User: A serine in an Asp-Ser-Leu motif, the usual attachment point for a carrier protein's phosphopantetheine arm, marks this site on a phosphopantetheine-binding protein from Pseudomonadota.

The target sequence: MNTELAQILGDILSVDRPLDGSESLSILGLDSLSVIRLVVKIEEDLHIRFPEEALQASTFLTVDSLSAVVSDLVKDAGI

The starting minibinder, 83 residues long: QEEEEEEDLIRLMKRLQSLKNYFKKTKEEYEALLKKAKKEDEDDEEIKKIEEEIRFLDEMEDALEARFEEVFEEMKKKKKKKQ

The two are predicted to dock like this:
């Protein structure tokens, strides 16, 4: 998992431990407002842009689902 | 410096509005899909998946509106400091 993404997730979710990829983001405390804050923070810190079609419920199910989407976006941006 | 921060807030507001418009349009498409699925007696699991996506999109619209209002209030506070 991207190290900056792990820090962003920890900050937004107020989790002070390593996150397992299978963990449910909603159980960790992610709600709709924090999804928006997470998306904006990821775009700012990683210098990427979520295409709107990537912003679907399945993207935010687990740490792994979000990490996979972000990893693809970082790779496509050439960062 | 203050002009660059204001431009950043305006850019953020435009991004939030663009996302809100996208989620609204997508929700309308899923609502049409739901109506068709119920009319054609699709199974309960398919209908539930469509309903869950509509609920997600509706919640995202509400969150985007709330975040937009937060950013707008922040911009108003910075303009009052100039006075």
């Amino acid at each position: 998992m991207n190290t900056e993404l792990a820090q962003i997730l920890g900050d937004i979710l107020s989790v002070d431990r390593p996150l397992d990829g299978s963990e449910s983001l909603s159980i960790l405390g992610l709600d709709s407002l924090s999804v928006i804050r997470l998306v904006v923070k990821i775009e700012e810190d990683l210098h990427i842009r979520f295409p709107e079609e990537a912003l679907q419920a399945s993207t935010f199910l687990t740490v792994d689902s979000l990490s996979a989407v972000v990893s693809d976006l970082v790779k496509d941006a050439g960062i | 410096q203050e002009e660059e921060e204001e431009e950043d807030l305006i850019r953020l507001m435009k991004r939030l509005q663009s996302l809100k418009n996208y989620f609204k349009k997508t929700k309308e498409e899923y609502e049409a899909l739901l109506k068709k699925a119920k009319k054609e007696d699709e199974d309960d699991e398919e209908i539930k998946k469509i309903e869950e996506e509509i609920r997600f999109l509706d919640e995202m619209e509400d969150a985007l509106e709330a975040r937009f209002e937060e950013v707008f209030e922040e911009m108003k506070k910075k303009k009052k400091k100039k006075q």

How do they meet?

Expert: Every structure and binding outcome here comes from computation, not experiment. The binder's first helix lies against target Val40, Glu43, Arg49, Glu52 and Leu55. Its second covers the target's Ser32 to Arg37 stretch and reaches Gln56, Ala57 and Phe60. Each step makes substitutions in the parent sequence, meaning the best binder so far.

User: How does the D62E variant bind compared with the parent sequence?

Expert: It is predicted to bind about as well. Neither acid holds a steady target contact from this spot on the second helix, so the parent sequence stays.

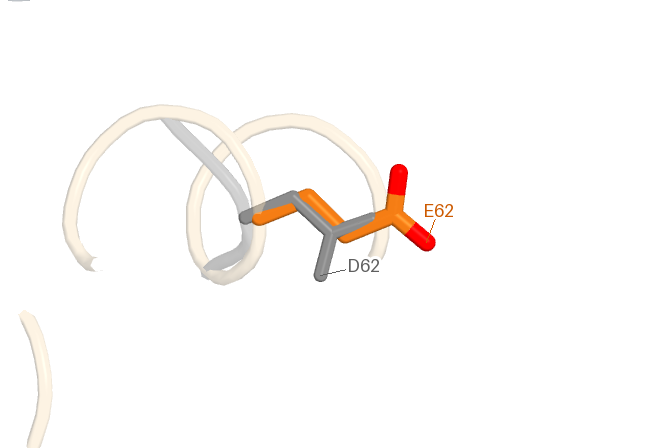
D62E, with no target residue near enough to draw; close-ups show old side chains in gray, new ones in orange and target residues in blue. In every panel, a dashed line is a polar contact in that particular model; the text goes by what most predictions agree on, which may be fewer bonds.

User: What do L19M and A63Y do to binding?

Expert: They are predicted to impair it severely, leaving no reliable placement for the binder, and are dropped. Binder Leu19 only grazes target Glu52 and Leu55, while Ala63 sits against target Ser32. Tyrosine may be too bulky there, but the two effects cannot be separated.

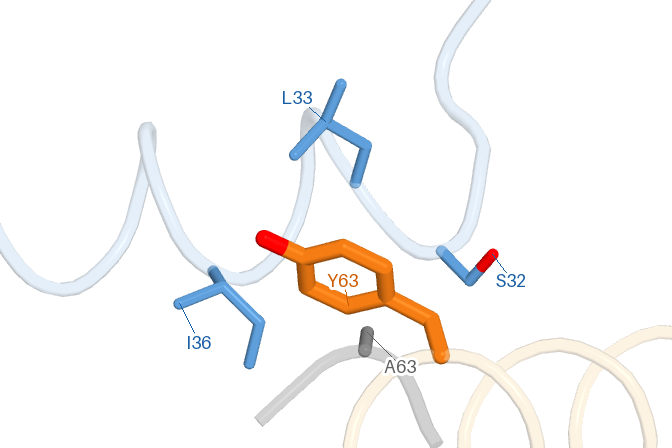
A63Y beside target Ser32, Leu33 and Ile36.

User: True or false: M60R with E70L makes a weaker binder.

Expert: True, far weaker in the prediction, with no trustworthy pose. In the parent sequence, Met60 rests on target Ser32, Val35 and Ile36, and Glu70 forms a salt bridge with target Arg37. Putting charge on a greasy patch and removing an ion pair could each hurt. Neither is kept.

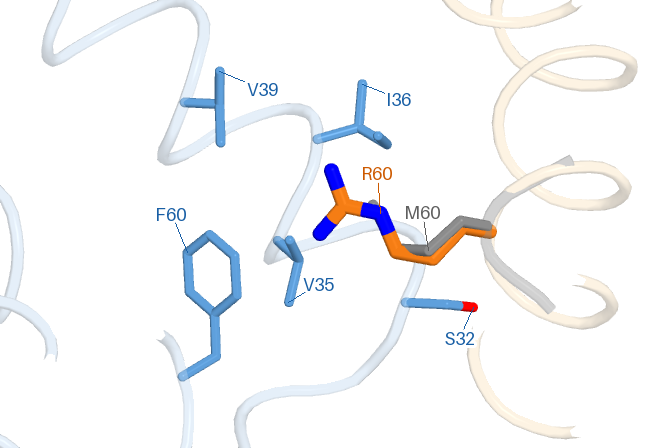
M60R overlaid on the parent's pose, near target Ser32, Val35, Ile36, Val39 and Phe60.

User: Is the variant with Y22R and F56V a stronger binder?

Expert: No, it is predicted to be much weaker, without a dependable pose, and is set aside. Binder Tyr22 lies against target Glu52, and Phe56 against target Gln56, Ala57 and Phe60. Valine probably cannot fill the phenyl ring's place, though the arginine may contribute too.

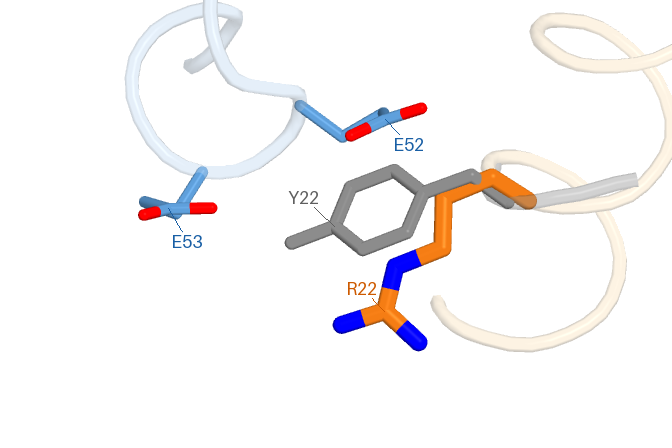
Y22R overlaid on the parent's pose, near target Glu52 and Glu53.

User: Is the variant with A63G and R67Y a poorer binder?

Expert: No, it is a better one in the model and becomes the parent sequence. Binder Arg67 touches target Leu33 and Ile36 but brings positive charge near target Arg37. Tyr67 keeps those contacts, sheds the charge and also lies against target Arg37 and Val40. Gly63 only brushes the target, while binder Phe23 gains target Ile36 and Glu70 gains Leu33. The tyrosine looks helpful, but the credit belongs to the pair.

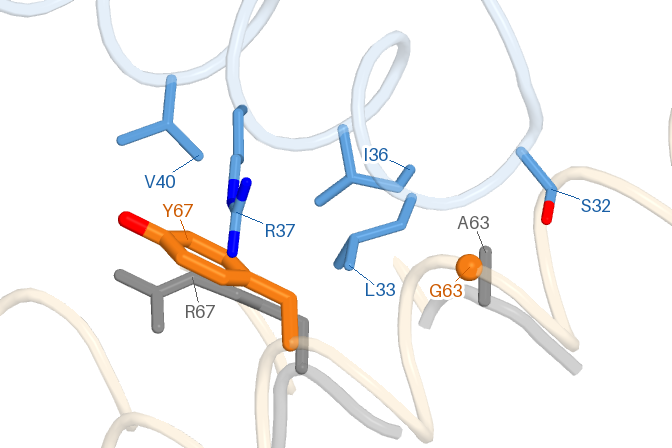
R67Y and A63G with target Ser32, Leu33, Ile36, Arg37 and Val40.

User: How does K25R compare with this parent sequence?

Expert: Its predicted binding is about the same. Arginine turns the lysine's glancing contact with target Glu52 into a salt bridge, but water may compete for that pairing. It is not adopted.

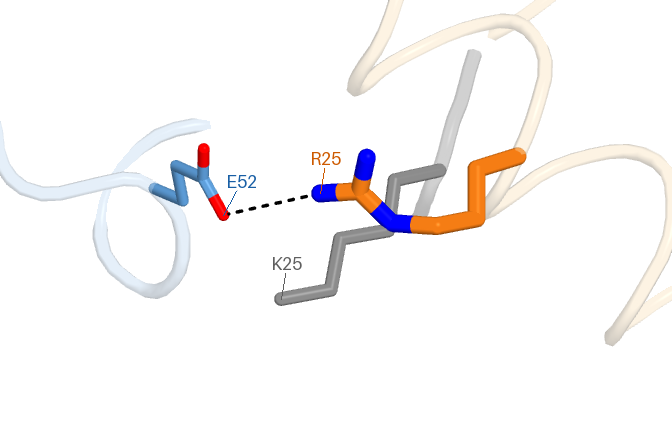
K25R beside target Glu52.

User: What does I50A do to binding?

Expert: It leaves computed binding essentially unchanged. Neither side chain engages the target steadily from this second-helix position, and isoleucine stays.

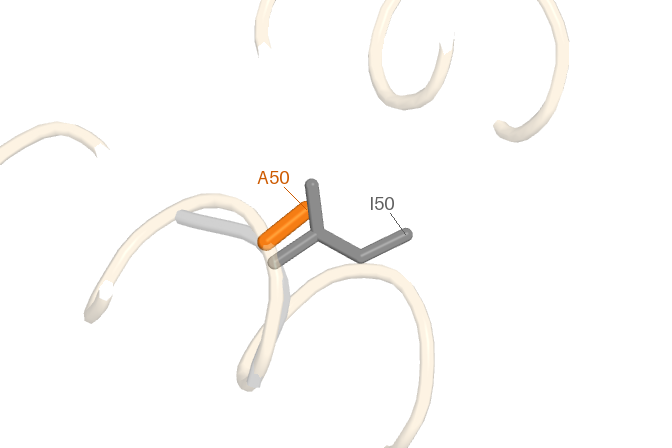
I50A, with no target residue close enough to draw.

User: True or false: Y22F with F56D weakens the binder.

Expert: True, the predicted loss is large, and the pose becomes uncertain. Binder residue 22, beside target Glu52, loses just a hydroxyl. Residue 56 trades a ring nestled against target Leu55, Gln56, Ala57 and Phe60 for a short acid, which seems the likelier problem. Both are discarded.

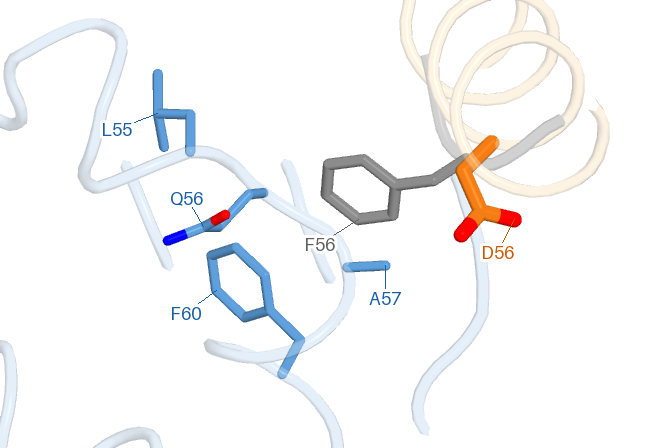
F56D overlaid on the parent's pose, near target Leu55, Gln56, Ala57 and Phe60.

User: Do M60L and Y67V give a stronger binder?

Expert: No, a weaker one by prediction, so neither is kept. Binder Leu60 preserves methionine's contacts with target Val35 and Ile36. Val67 holds target Leu33 and Ile36 but falls short of Arg37 and Val40, and binder Glu70 loses target Leu33. That suggests the ring's reach matters, although leucine may share the blame.

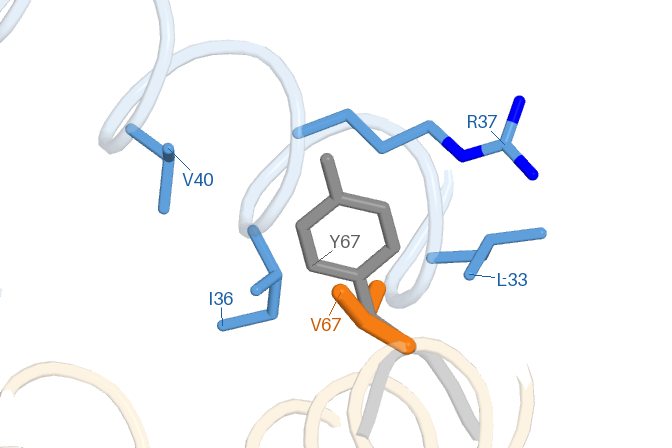
Y67V with target Leu33, Ile36, Arg37 and Val40.

User: Is the E59M variant a poorer binder?

Expert: No, it is predicted to bind better, and it becomes the parent sequence. The binder's glutamate hardly reaches target Ser32, whereas methionine settles against it, though binder Phe23 loses target Ile36. An uncharged, flexible chain plausibly suits a spot so near target Asp31.

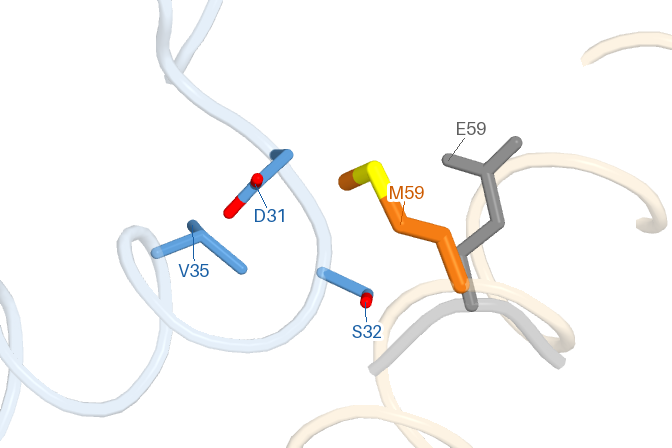
E59M with target Asp31, Ser32 and Val35.

User: How does the variant with L16W and F23Y compare?

Expert: It is expected to bind much more weakly and is dropped. Binder Trp16 presses on target Val40, which leucine only skims, and Tyr23 keeps target Leu55. Binder Leu19 gains target Glu52, but Leu12 loses Val40 and Tyr67 loses Arg37. The added bulk may unseat neighboring contacts.

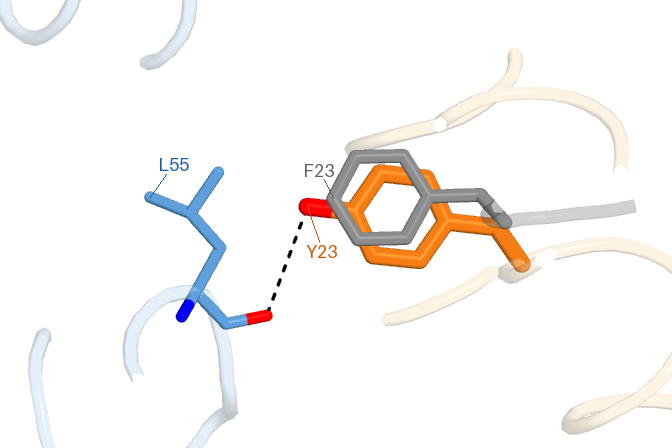
F23Y beside target Leu55.

User: What does F23Q do to binding?

Expert: It leaves predicted binding about level, so the parent sequence stands. Glutamine gives up the ring's contact with target Leu55. Binder Phe56 also loses that leucine and Met60 loses target Val35, while binder Glu53 gains target Ala57. The contacts do not explain why this costs so little.

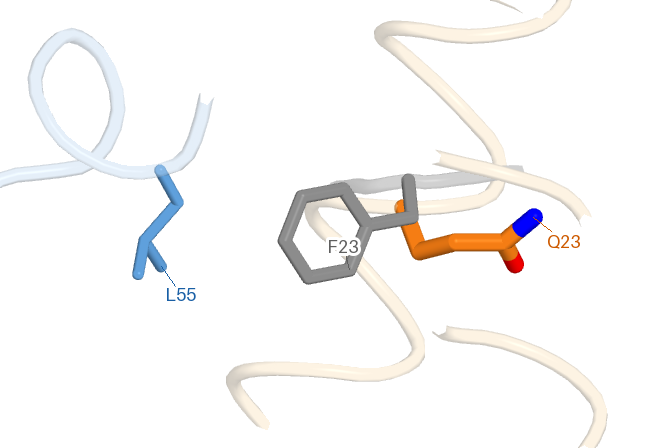
F23Q beside target Leu55.

User: True or false: R15K makes a weaker binder.

Expert: True, predicted binding weakens, and arginine stays. Both residues form a salt bridge with target Glu43 and sit near the like charge of target Arg49. Only arginine also lies against Arg49 and hydrogen-bonds to the backbone of target Phe50, so charge alone appears insufficient.

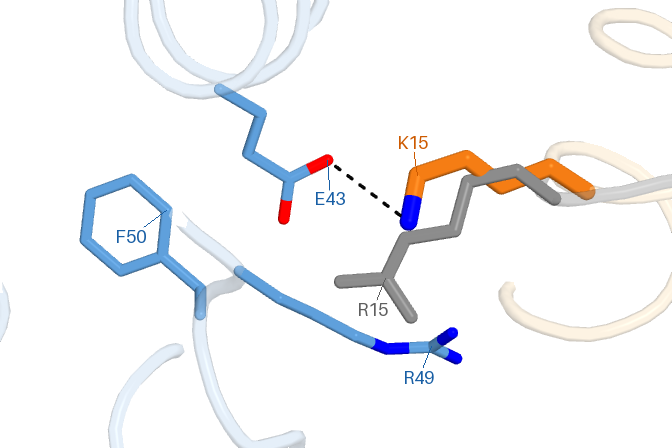
R15K with target Glu43, Arg49 and Phe50.

User: Is the variant with R15A and L19M stronger?

Expert: No, it is modelled as far weaker and is not kept. Alanine forfeits all of the arginine's contacts, including the bridge to target Glu43. Binder Met19 only brushes target Glu52 and Leu55, where leucine rests firmly on the latter, and binder Leu12 loses target Val40. Both substitutions seem to loosen the first helix's hold.

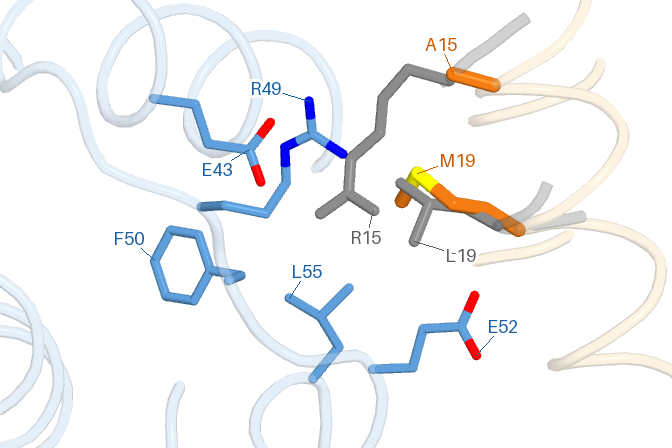
R15A and L19M with target Glu43, Arg49, Phe50, Glu52 and Leu55.

User: Do E53W and F56L make a poorer binder?

Expert: Yes, far poorer in the prediction, with no credible pose, so both are dropped. Binder Glu53 only skirts target Gln56 and Ala57, while Phe56 spans them along with Leu55 and Phe60. Tryptophan could crowd this loop region, or leucine could underfill it.

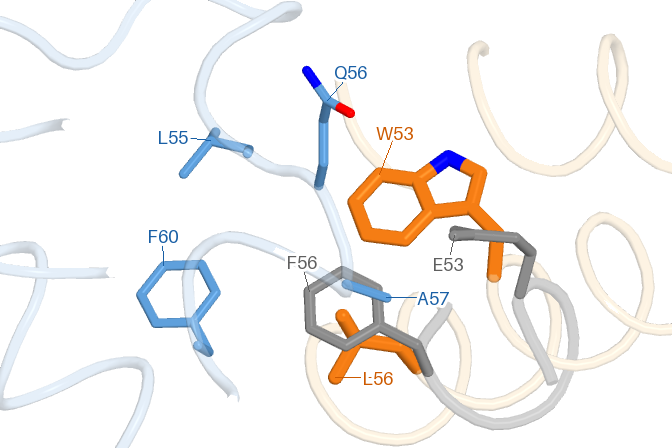
F56L and E53W with target Leu55, Gln56, Ala57 and Phe60.

User: How does F56L fare when paired with E53N?

Expert: It is again predicted to bind far more weakly, and the parent sequence stays. Binder Asn53 grazes target Ala57, and Leu56 keeps Ala57 and Phe60 but loses Leu55 and Gln56. New contacts from binder Tyr22 and Phe23 do not compensate. Every variant lacking Phe56 fares badly, which implicates the ring, although it is never changed alone.

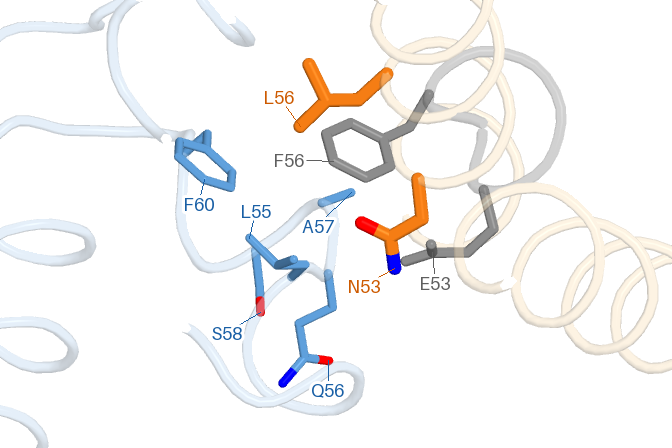
F56L and E53N with target Leu55, Gln56, Ala57, Ser58 and Phe60.

User: What do S18K and L19Y do to binding?

Expert: They enhance predicted binding and are carried forward. Binder Lys18, like the serine, hardly meets target Glu52. Tyr19 keeps leucine's contact with target Leu55, adds Glu43 and Glu52, and hydrogen-bonds to Glu43 and the Phe50 backbone, which binder Arg15 releases. Binder Leu16 also gains target Val40, and Ala66 gains Leu33. A ring with a polar tip seems to suit this mixed surface, though it is not tested alone.

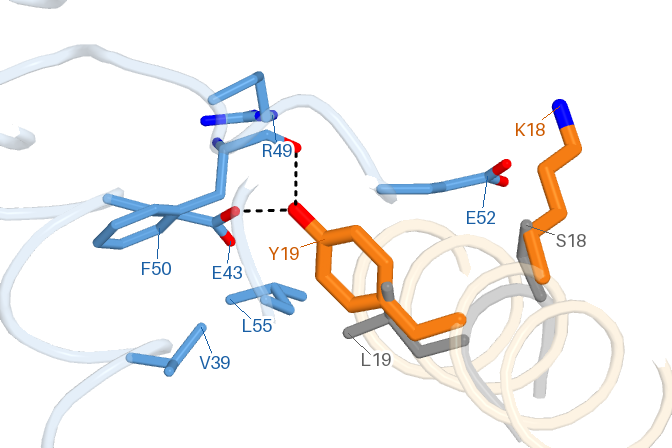
L19Y and S18K with target Val39, Glu43, Arg49, Phe50, Glu52 and Leu55.

User: True or false: D62E with K81R weakens the binder.

Expert: False, its computed binding barely shifts. Either acid only brushes target Ser32, and binder residue 81, near the chain's end, makes no lasting contact. Binder Tyr22 picks up target Glu53 without evident benefit, and neither substitution is kept.

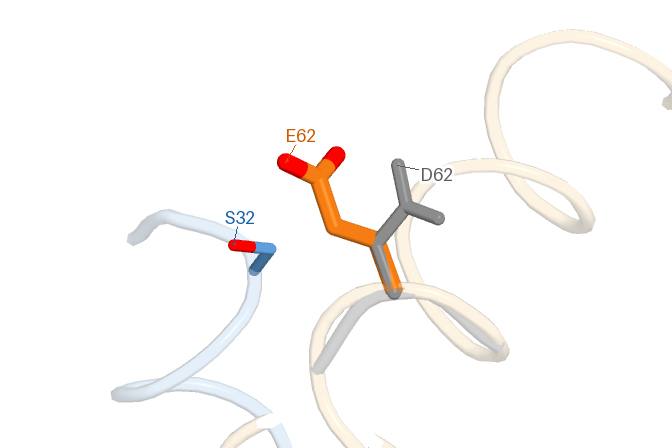
D62E beside target Ser32.

User: Is the variant with F23Q and K24L a stronger binder?

Expert: No, it is predicted to be weaker and is not adopted. Binder Gln23 swaps nonpolar contact with target Leu55 for a hydrogen bond to its backbone, and residue 24 stays clear of the target. Binder Ala66 loses target Leu33, while Tyr22, Met59 and Met60 gain contacts. Since F23Q alone is neutral earlier, K24L or the changed parent sequence may be responsible; the contacts do not settle it.

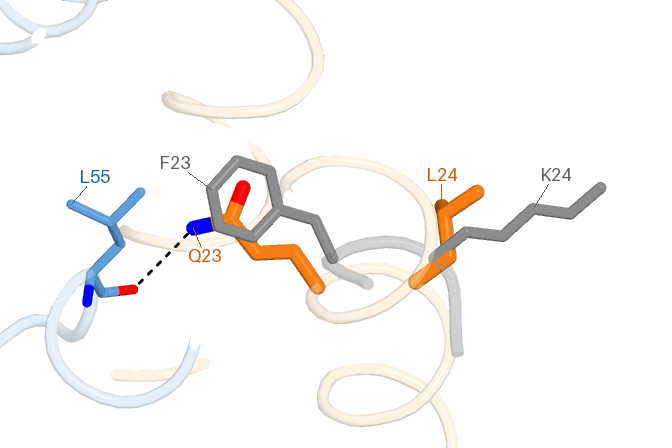
F23Q and K24L with target Leu55.

User: Which design is best overall?

Expert: The one carrying S18K, L19Y, E59M, A63G and R67Y. It is predicted to bind far better than the start, with a confidently modelled interface.

Its sequence: QEEEEEEDLIRLMKRLQKYKNYFKKTKEEYEALLKKAKKEDEDDEEIKKIEEEIRFLDMMEDGLEAYFEEVFEEMKKKKKKKQ

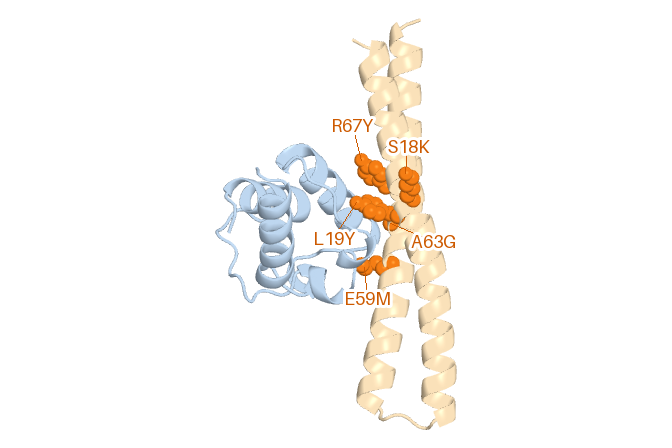
The final complex, with the target in pale blue, the binder in pale orange and side chains that differ from the start as orange spheres.

User: What does this target want from a binder?

Expert: The predictions favor nonpolar cover from the second helix: Phe56 against target Leu55, Gln56, Ala57 and Phe60, Met59 over target Asp31 and Ser32, and Met60 and Leu64 around target Ile36. They favor a small residue at binder position 63, with Tyr67 spanning target Leu33 to Val40 and Glu70 pairing with target Arg37.

On the first helix, they favor Arg15 and Tyr19 meeting target Glu43, the tyrosine also bonding to the Phe50 backbone, with Leu12 and Leu16 on target Val40.

They argue against shortening binder Arg15 and, from paired substitutions only, against shrinking Phe56 or Tyr67, charging position 60, or adding bulk at 16 or 63. The substitutions tried at binder positions 25, 50, 62 and 81 make little predicted difference.